The target is a DUF503 domain-containing protein from a Synergistaceae bacterium.

Target sequence: MLRNRGGETTFQLGGVPCYFGILLAELEIPWSRSLKDRRMVVRSLLEKLRKGANVTASDLGPDGAWAMVCLAVATAANDIGQVKSVLDRAEDFLDREAESLDFEMLATRRKVGSYDEFSNREN

Starting minibinder sequence: QEEFLTLANEDSPEFKFARKIYKKYLEENGLPEPEGPYLAKPVKSESGKEGIMYVFRLSEEEALQLIAIENKNGKYRVEIKPPIPISEVLQ

All structures and binding changes here are computational predictions, not measurements.

## Design 1: Arg77Leu

Problem: Binder Arg77, on strand 4, forms salt bridges with target Glu91 and Asp95 and rests against Glu91 and Met105. What does Arg77Leu do?

Solution: It is predicted to weaken binding greatly, and no reliable bound arrangement emerges. Leucine probably lacks both the charge and the reach to engage these acids. The starting sequence remains the incumbent, the best design so far.

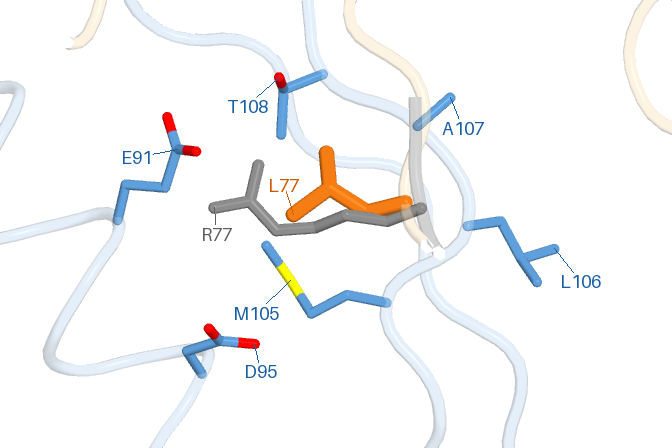
Arg77Leu, with the old side chain gray, the new one orange, and target residues including Glu91, Asp95 and Met105 blue. Here and below, any dashes link polar atoms that lie close in one sampled model; the text goes by what most predictions agree on, which may be fewer bonds.

## Design 2: Ser47Leu and Glu79Asp

Problem: Binder loop residue Ser47 grazes target Asp88, Glu91 and Arg110, while Glu79 on strand 4 sits near the like-charged Glu91. How do Ser47Leu and Glu79Asp fare together?

Solution: Computed binding goes down sharply, so the incumbent stays. The complex cannot be modelled with confidence. Leucine may suit these charged surroundings poorly, but either mutation could be responsible.

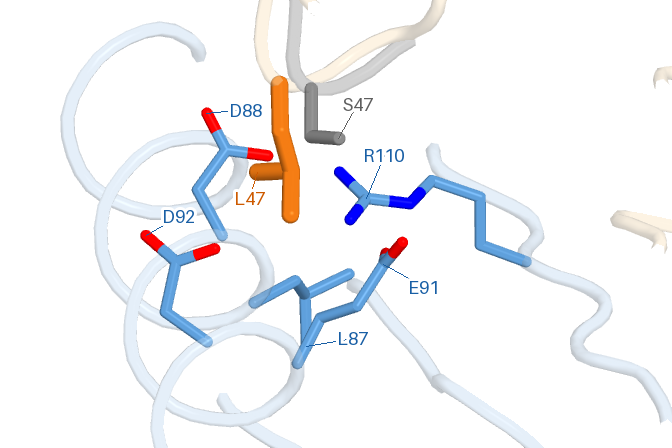
Ser47Leu, overlaid on the earlier pose, near target Asp88, Glu91 and Arg110.

## Design 3: Ile21Leu

Problem: Ile21, on binder helix 1, lightly touches target Leu106 and Ala107. What follows from moving its branch point with Ile21Leu?

Solution: Predicted binding is essentially unchanged, and isoleucine is kept. Leucine only brushes target Leu106, which binder Arg77 now also contacts. The position is probably too peripheral to distinguish such similar side chains.

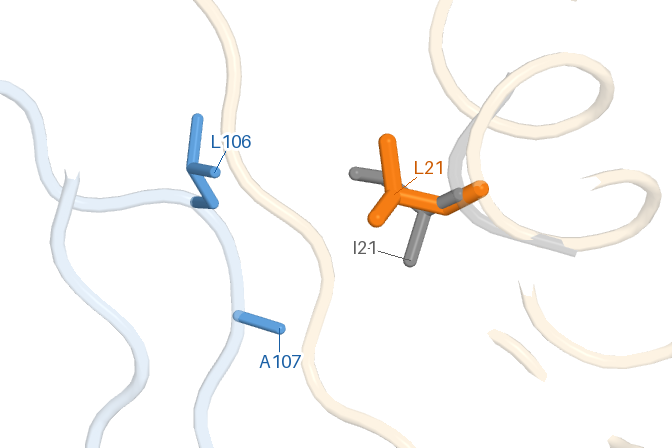
Ile21Leu beside target Leu106 and Ala107.

## Design 4: Glu46Ser

Problem: Glu46, in a binder loop, lies against target Arg110. What happens when Glu46Ser makes it small and neutral?

Solution: The mutation is predicted to improve binding, giving a new incumbent. Ser46 still meets Arg110 and adds a backbone hydrogen bond to target Lys84. Binder Ser47 now hydrogen-bonds to target Glu91, binder Glu79 no longer sits close to that acid, and binder Arg77 contacts target Leu106. A smaller residue may let the loop settle more comfortably.

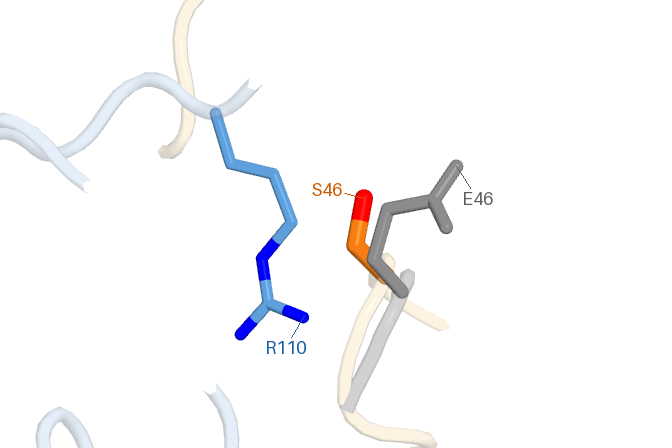
Glu46Ser beside target Arg110.

## Design 5: Lys72Ser

Problem: Lys72, on binder strand 3, just reaches target Glu99. How does removing its charge with Lys72Ser play out?

Solution: Computed binding holds about level, and the incumbent keeps lysine. Serine has no lasting target contact, which suggests that the glancing encounter of opposite charges contributes little.

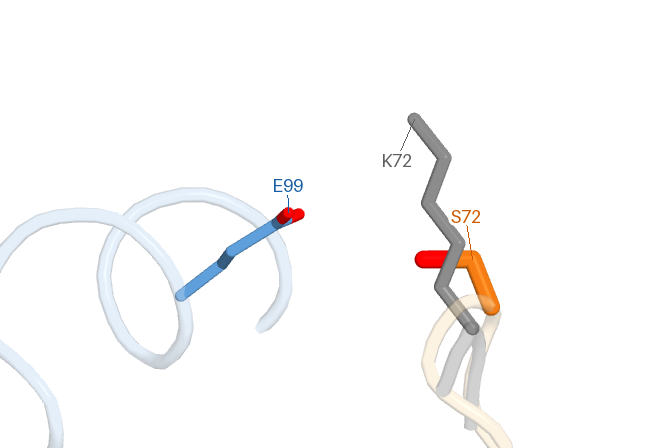
Lys72Ser near target Glu99.

## Design 6: Tyr25Ala and Val78Phe

Problem: Tyr25, on binder helix 1, brushes target Arg109. Val78, on binder strand 4, shares backbone hydrogen bonds with target Leu106 and Thr108 and sits against Ala107. What do Tyr25Ala and Val78Phe do?

Solution: The pair is computed to be strongly unfavorable and is dropped. No dependable pose is found. A bulky ring could pry the paired strands apart, although losing the tyrosine could also unsettle the binder.

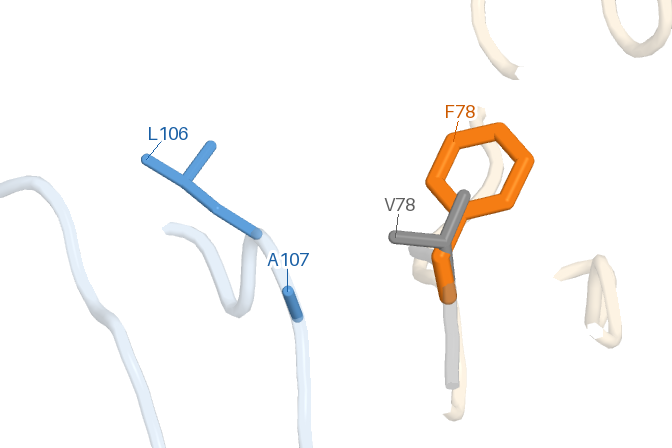
Val78Phe beside target Leu106 and Ala107.

## Design 7: Phe17Tyr

Problem: Phe17, on binder helix 1, leans on target Leu106. What comes of adding a hydroxyl with Phe17Tyr?

Solution: It is predicted to diminish binding, so phenylalanine stays. Tyrosine hydrogen-bonds to the Leu106 backbone in place of the packing contact, and binder Ser47 loses its bond to target Glu91. The new bond may not repay the lost packing and the cost of taking a hydroxyl out of water.

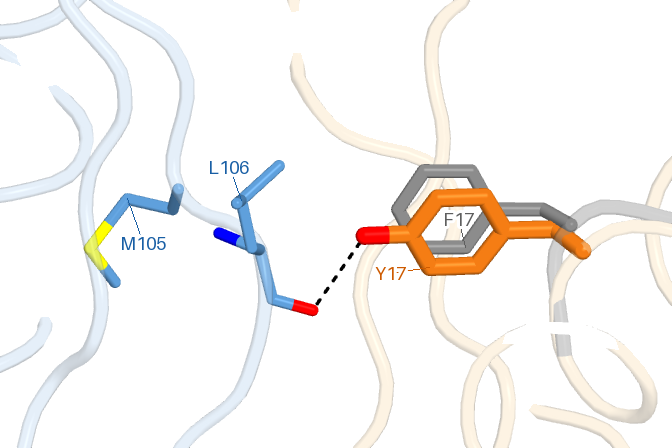
Phe17Tyr beside target Met105 and Leu106.

## Design 8: Lys24Asn and Tyr25Phe

Problem: On binder helix 1, Lys24 forms a salt bridge with target Glu26, and Tyr25 skims target Arg109. What is the effect of Lys24Asn with Tyr25Phe?

Solution: Computed binding goes down, and neither mutation is kept. Asn24 makes no consistent target contact, while Phe25 still skims Arg109. The lost bridge is only one candidate cause: asparagine tends to destabilize helices, and the tyrosine hydroxyl is gone too.

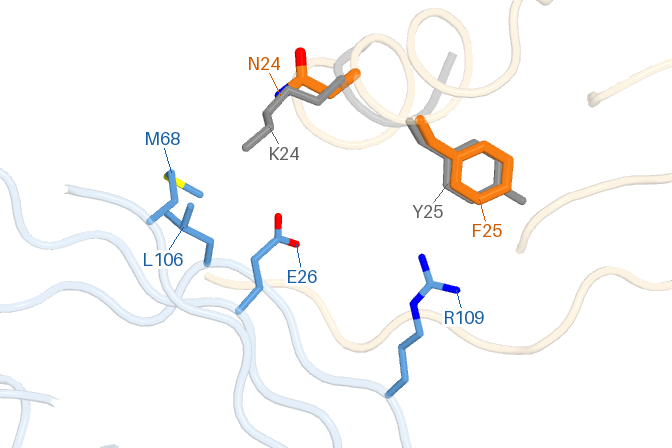
Lys24Asn and Tyr25Phe with target Glu26, Met68, Leu106 and Arg109.

## Design 9: Glu10Lys

Problem: Glu10 lies in a binder loop with no persistent target contact. Does the charge reversal Glu10Lys matter?

Solution: It is computed to be roughly neutral, and the incumbent stands. Lysine finds no partner on the target either, so this charge is probably too distant to count.

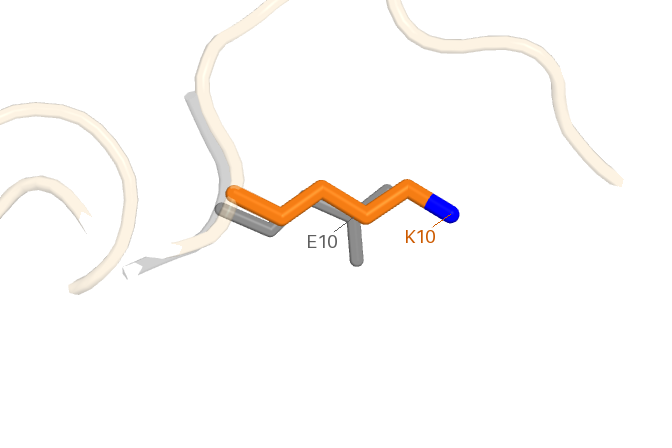
Glu10Lys, with no target residue close enough to draw.

## Design 10: Ser47Tyr and Lys75Val

Problem: Binder Ser47 now rests on target Asp88 and hydrogen-bonds to Glu91. Lys75, on binder strand 4, forms a salt bridge with target Glu104. How do Ser47Tyr and Lys75Val fare?

Solution: Together they are predicted to impair binding severely and are discarded. The binder's placement becomes uncertain. Tyrosine may crowd the loop, and valine cannot form a salt bridge, but these effects cannot be separated.

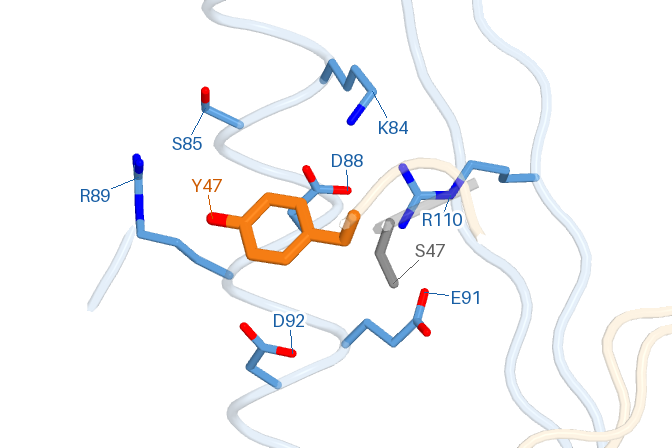
Ser47Tyr, overlaid on the earlier pose, near target Lys84, Asp88, Glu91 and Arg110.

## Design 11: Val78Ala

Problem: Binder Val78 pairs its backbone with target Leu106 and Thr108 and touches Ala107. What does trimming it with Val78Ala do?

Solution: The mutation is predicted to weaken binding, so valine remains. Alanine keeps those contacts, yet binder Phe17 and Ile80 lose their packing against target Leu106 and Ala107, respectively, and binder Glu79 again nears target Glu91. Valine seems to support its neighbors' fit, perhaps because its branched side chain favors a strand conformation.

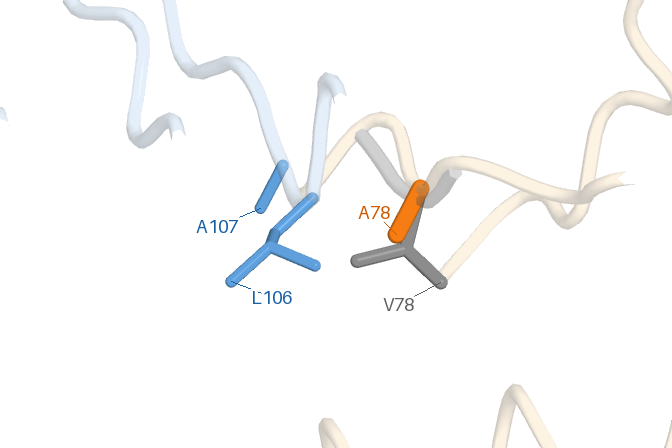
Val78Ala beside target Leu106 and Ala107.

## Design 12: Val43Ala and Asn71Leu

Problem: Val43, on binder strand 1, has no regular target contact, and Asn71, on strand 3, grazes target Asp95 and Met105. What results from Val43Ala with Asn71Leu?

Solution: Computed binding goes up, and both mutations enter the incumbent. Leu71 and binder Arg77 now pack against target Asp95, while binder Lys49 gains salt bridges to target Glu91 and Asp95. Ala43 still makes no lasting contact, so leucine looks the likelier contributor, though neither is tested alone.

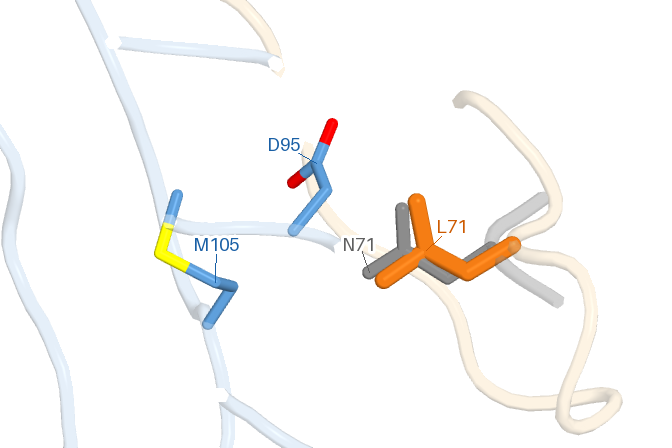
Asn71Leu beside target Asp95 and Met105.

## Design 13: Leu71Tyr

Problem: Binder Leu71 lies against target Asp95. What happens when Leu71Tyr puts an aromatic ring there?

Solution: This is predicted to boost binding, and the design becomes the incumbent. Tyrosine packs against target Asp95 and Met105 and hydrogen-bonds to the Met105 backbone. Its broad ring and polar tip apparently outweigh losses elsewhere: the hydrogen bonds from binder Ser47 and Arg77 to target Glu91 and Thr108, respectively, and the bridge from binder Lys49 to target Glu91.

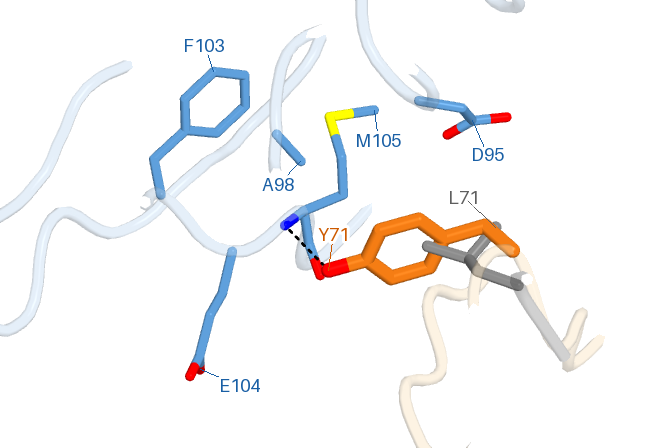
Leu71Tyr among target Asp95, Ala98, Phe103, Glu104 and Met105.

## Design 14: Glu79Arg

Problem: In the incumbent, binder Glu79 sits close to another acid, target Glu91. What does reversing its charge with Glu79Arg do?

Solution: The reversal is computed to be highly unfavorable, and glutamate stays. Arg79 lies against target Arg110, creating a new like-charge pairing. Binder Ser46 shifts from Arg110 to target Asp88, binder Ser47 loses its Asp88 contact, and binder Lys49 loses its bridge to target Asp92. The long, positive side chain probably disturbs the neighboring loop.

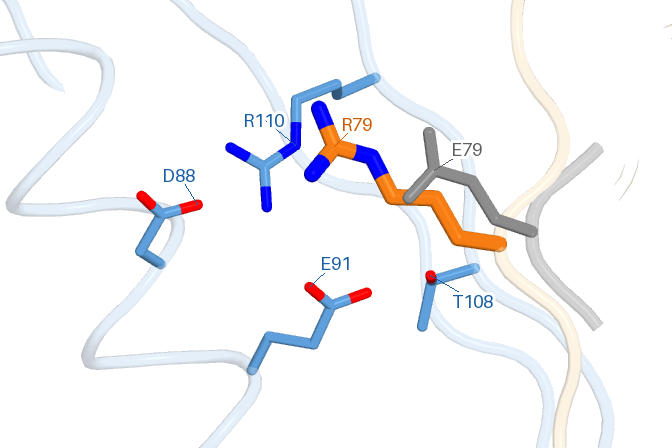
Glu79Arg among target Asp88, Glu91, Thr108 and Arg110.

## Design 15: Lys23Leu and Lys24Leu

Problem: On binder helix 1, Lys23 has no stable target contact, while Lys24 bridges to target Glu26. How do Lys23Leu and Lys24Leu fare?

Solution: Predicted binding hardly moves, and the incumbent is retained. Neither leucine engages the target. Binder Lys75 loses its bridge to target Glu104, while binder Ser47 regains its bond to target Glu91. The Glu26 bridge thus appears dispensable here, so its loss alone may not explain design 8.

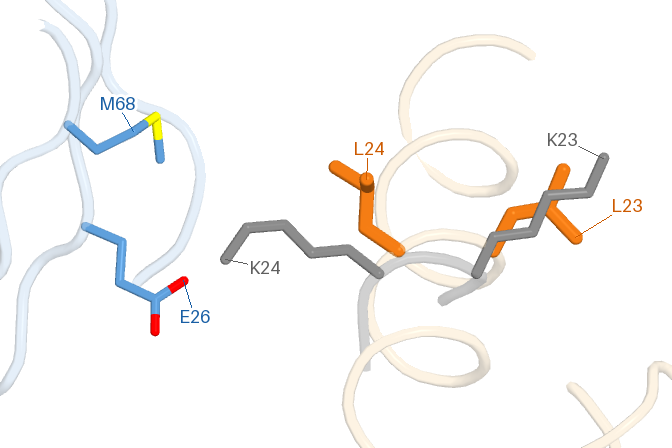
Lys23Leu and Lys24Leu with target Glu26 and Met68.

## Design 16: Arg77Asn

Problem: Binder Arg77 now packs against target Glu91, Asp95, Met105 and Leu106, bridging to both acids. What is the effect of the polar replacement Arg77Asn?

Solution: Computed binding goes down steeply, so arginine is kept. No trustworthy complex emerges. Taken with Arg77Leu, this suggests that the site needs length, positive charge or both.

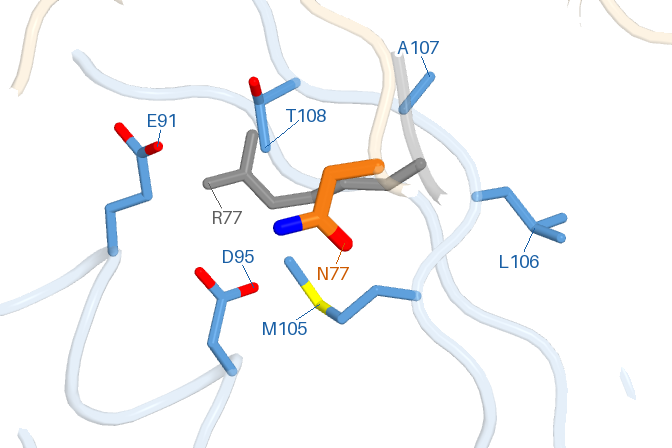
Arg77Asn, overlaid on the earlier pose, near target Glu91, Asp95, Met105 and Leu106.

## Design 17: Glu28Gln

Problem: Glu28, on binder helix 1, lies near the like-charged target Glu26. What does neutralizing it with Glu28Gln do?

Solution: The mutation is predicted to leave binding about the same and is not adopted. Glutamine removes the like-charge pairing but forms no lasting contact. Any repulsion here is probably weak.

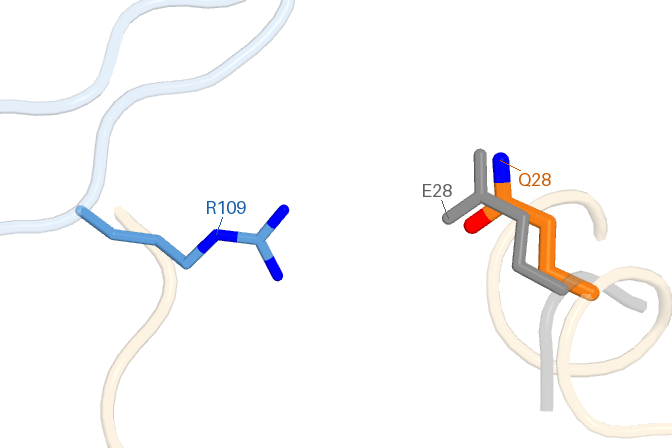
Glu28Gln near target Arg109.

## What the predictions favor

The best design overall is design 13, which carries Val43Ala, Glu46Ser and Asn71Tyr. Together these are predicted to strengthen binding greatly over the start, with a confidently modelled interface.

Final sequence: QEEFLTLANEDSPEFKFARKIYKKYLEENGLPEPEGPYLAKPAKSSSGKEGIMYVFRLSEEEALQLIAIEYKNGKYRVEIKPPIPISEVLQ

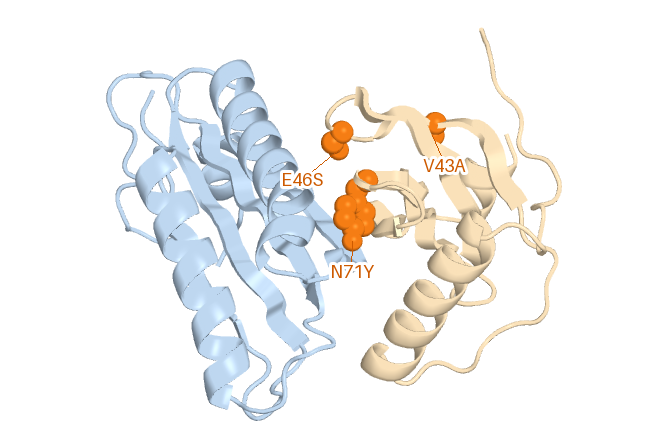
The final complex, with the target pale blue, the binder pale orange, and side chains that differ from the start as orange spheres.

The predictions favor a binder strand that pairs with target Leu106 to Thr108 through the backbones of Val78 and Ile80. Nonpolar side chains support this pairing: both residues cover target Ala107, and binder Phe17 meets Leu106. Alanine at binder position 78 and tyrosine at 17 are each computed to be unfavorable.

The target's acidic helix favors positive partners, above all binder Arg77 against Glu91 and Asp95, with binder Lys49 bridging to Asp92. At binder position 71, tyrosine is preferred, offering both packing and a hydrogen bond to target Met105. Serine is favored over glutamate at binder position 46.

The predictions argue against short, neutral residues at binder position 77 and against arginine at 79, which meets target Arg110. Bulky residues at binder positions 47 and 78 and removal of Lys75 also look risky, although each is tested only alongside another mutation. Changing charges at binder positions 10, 28 and 72 brings no predicted gain.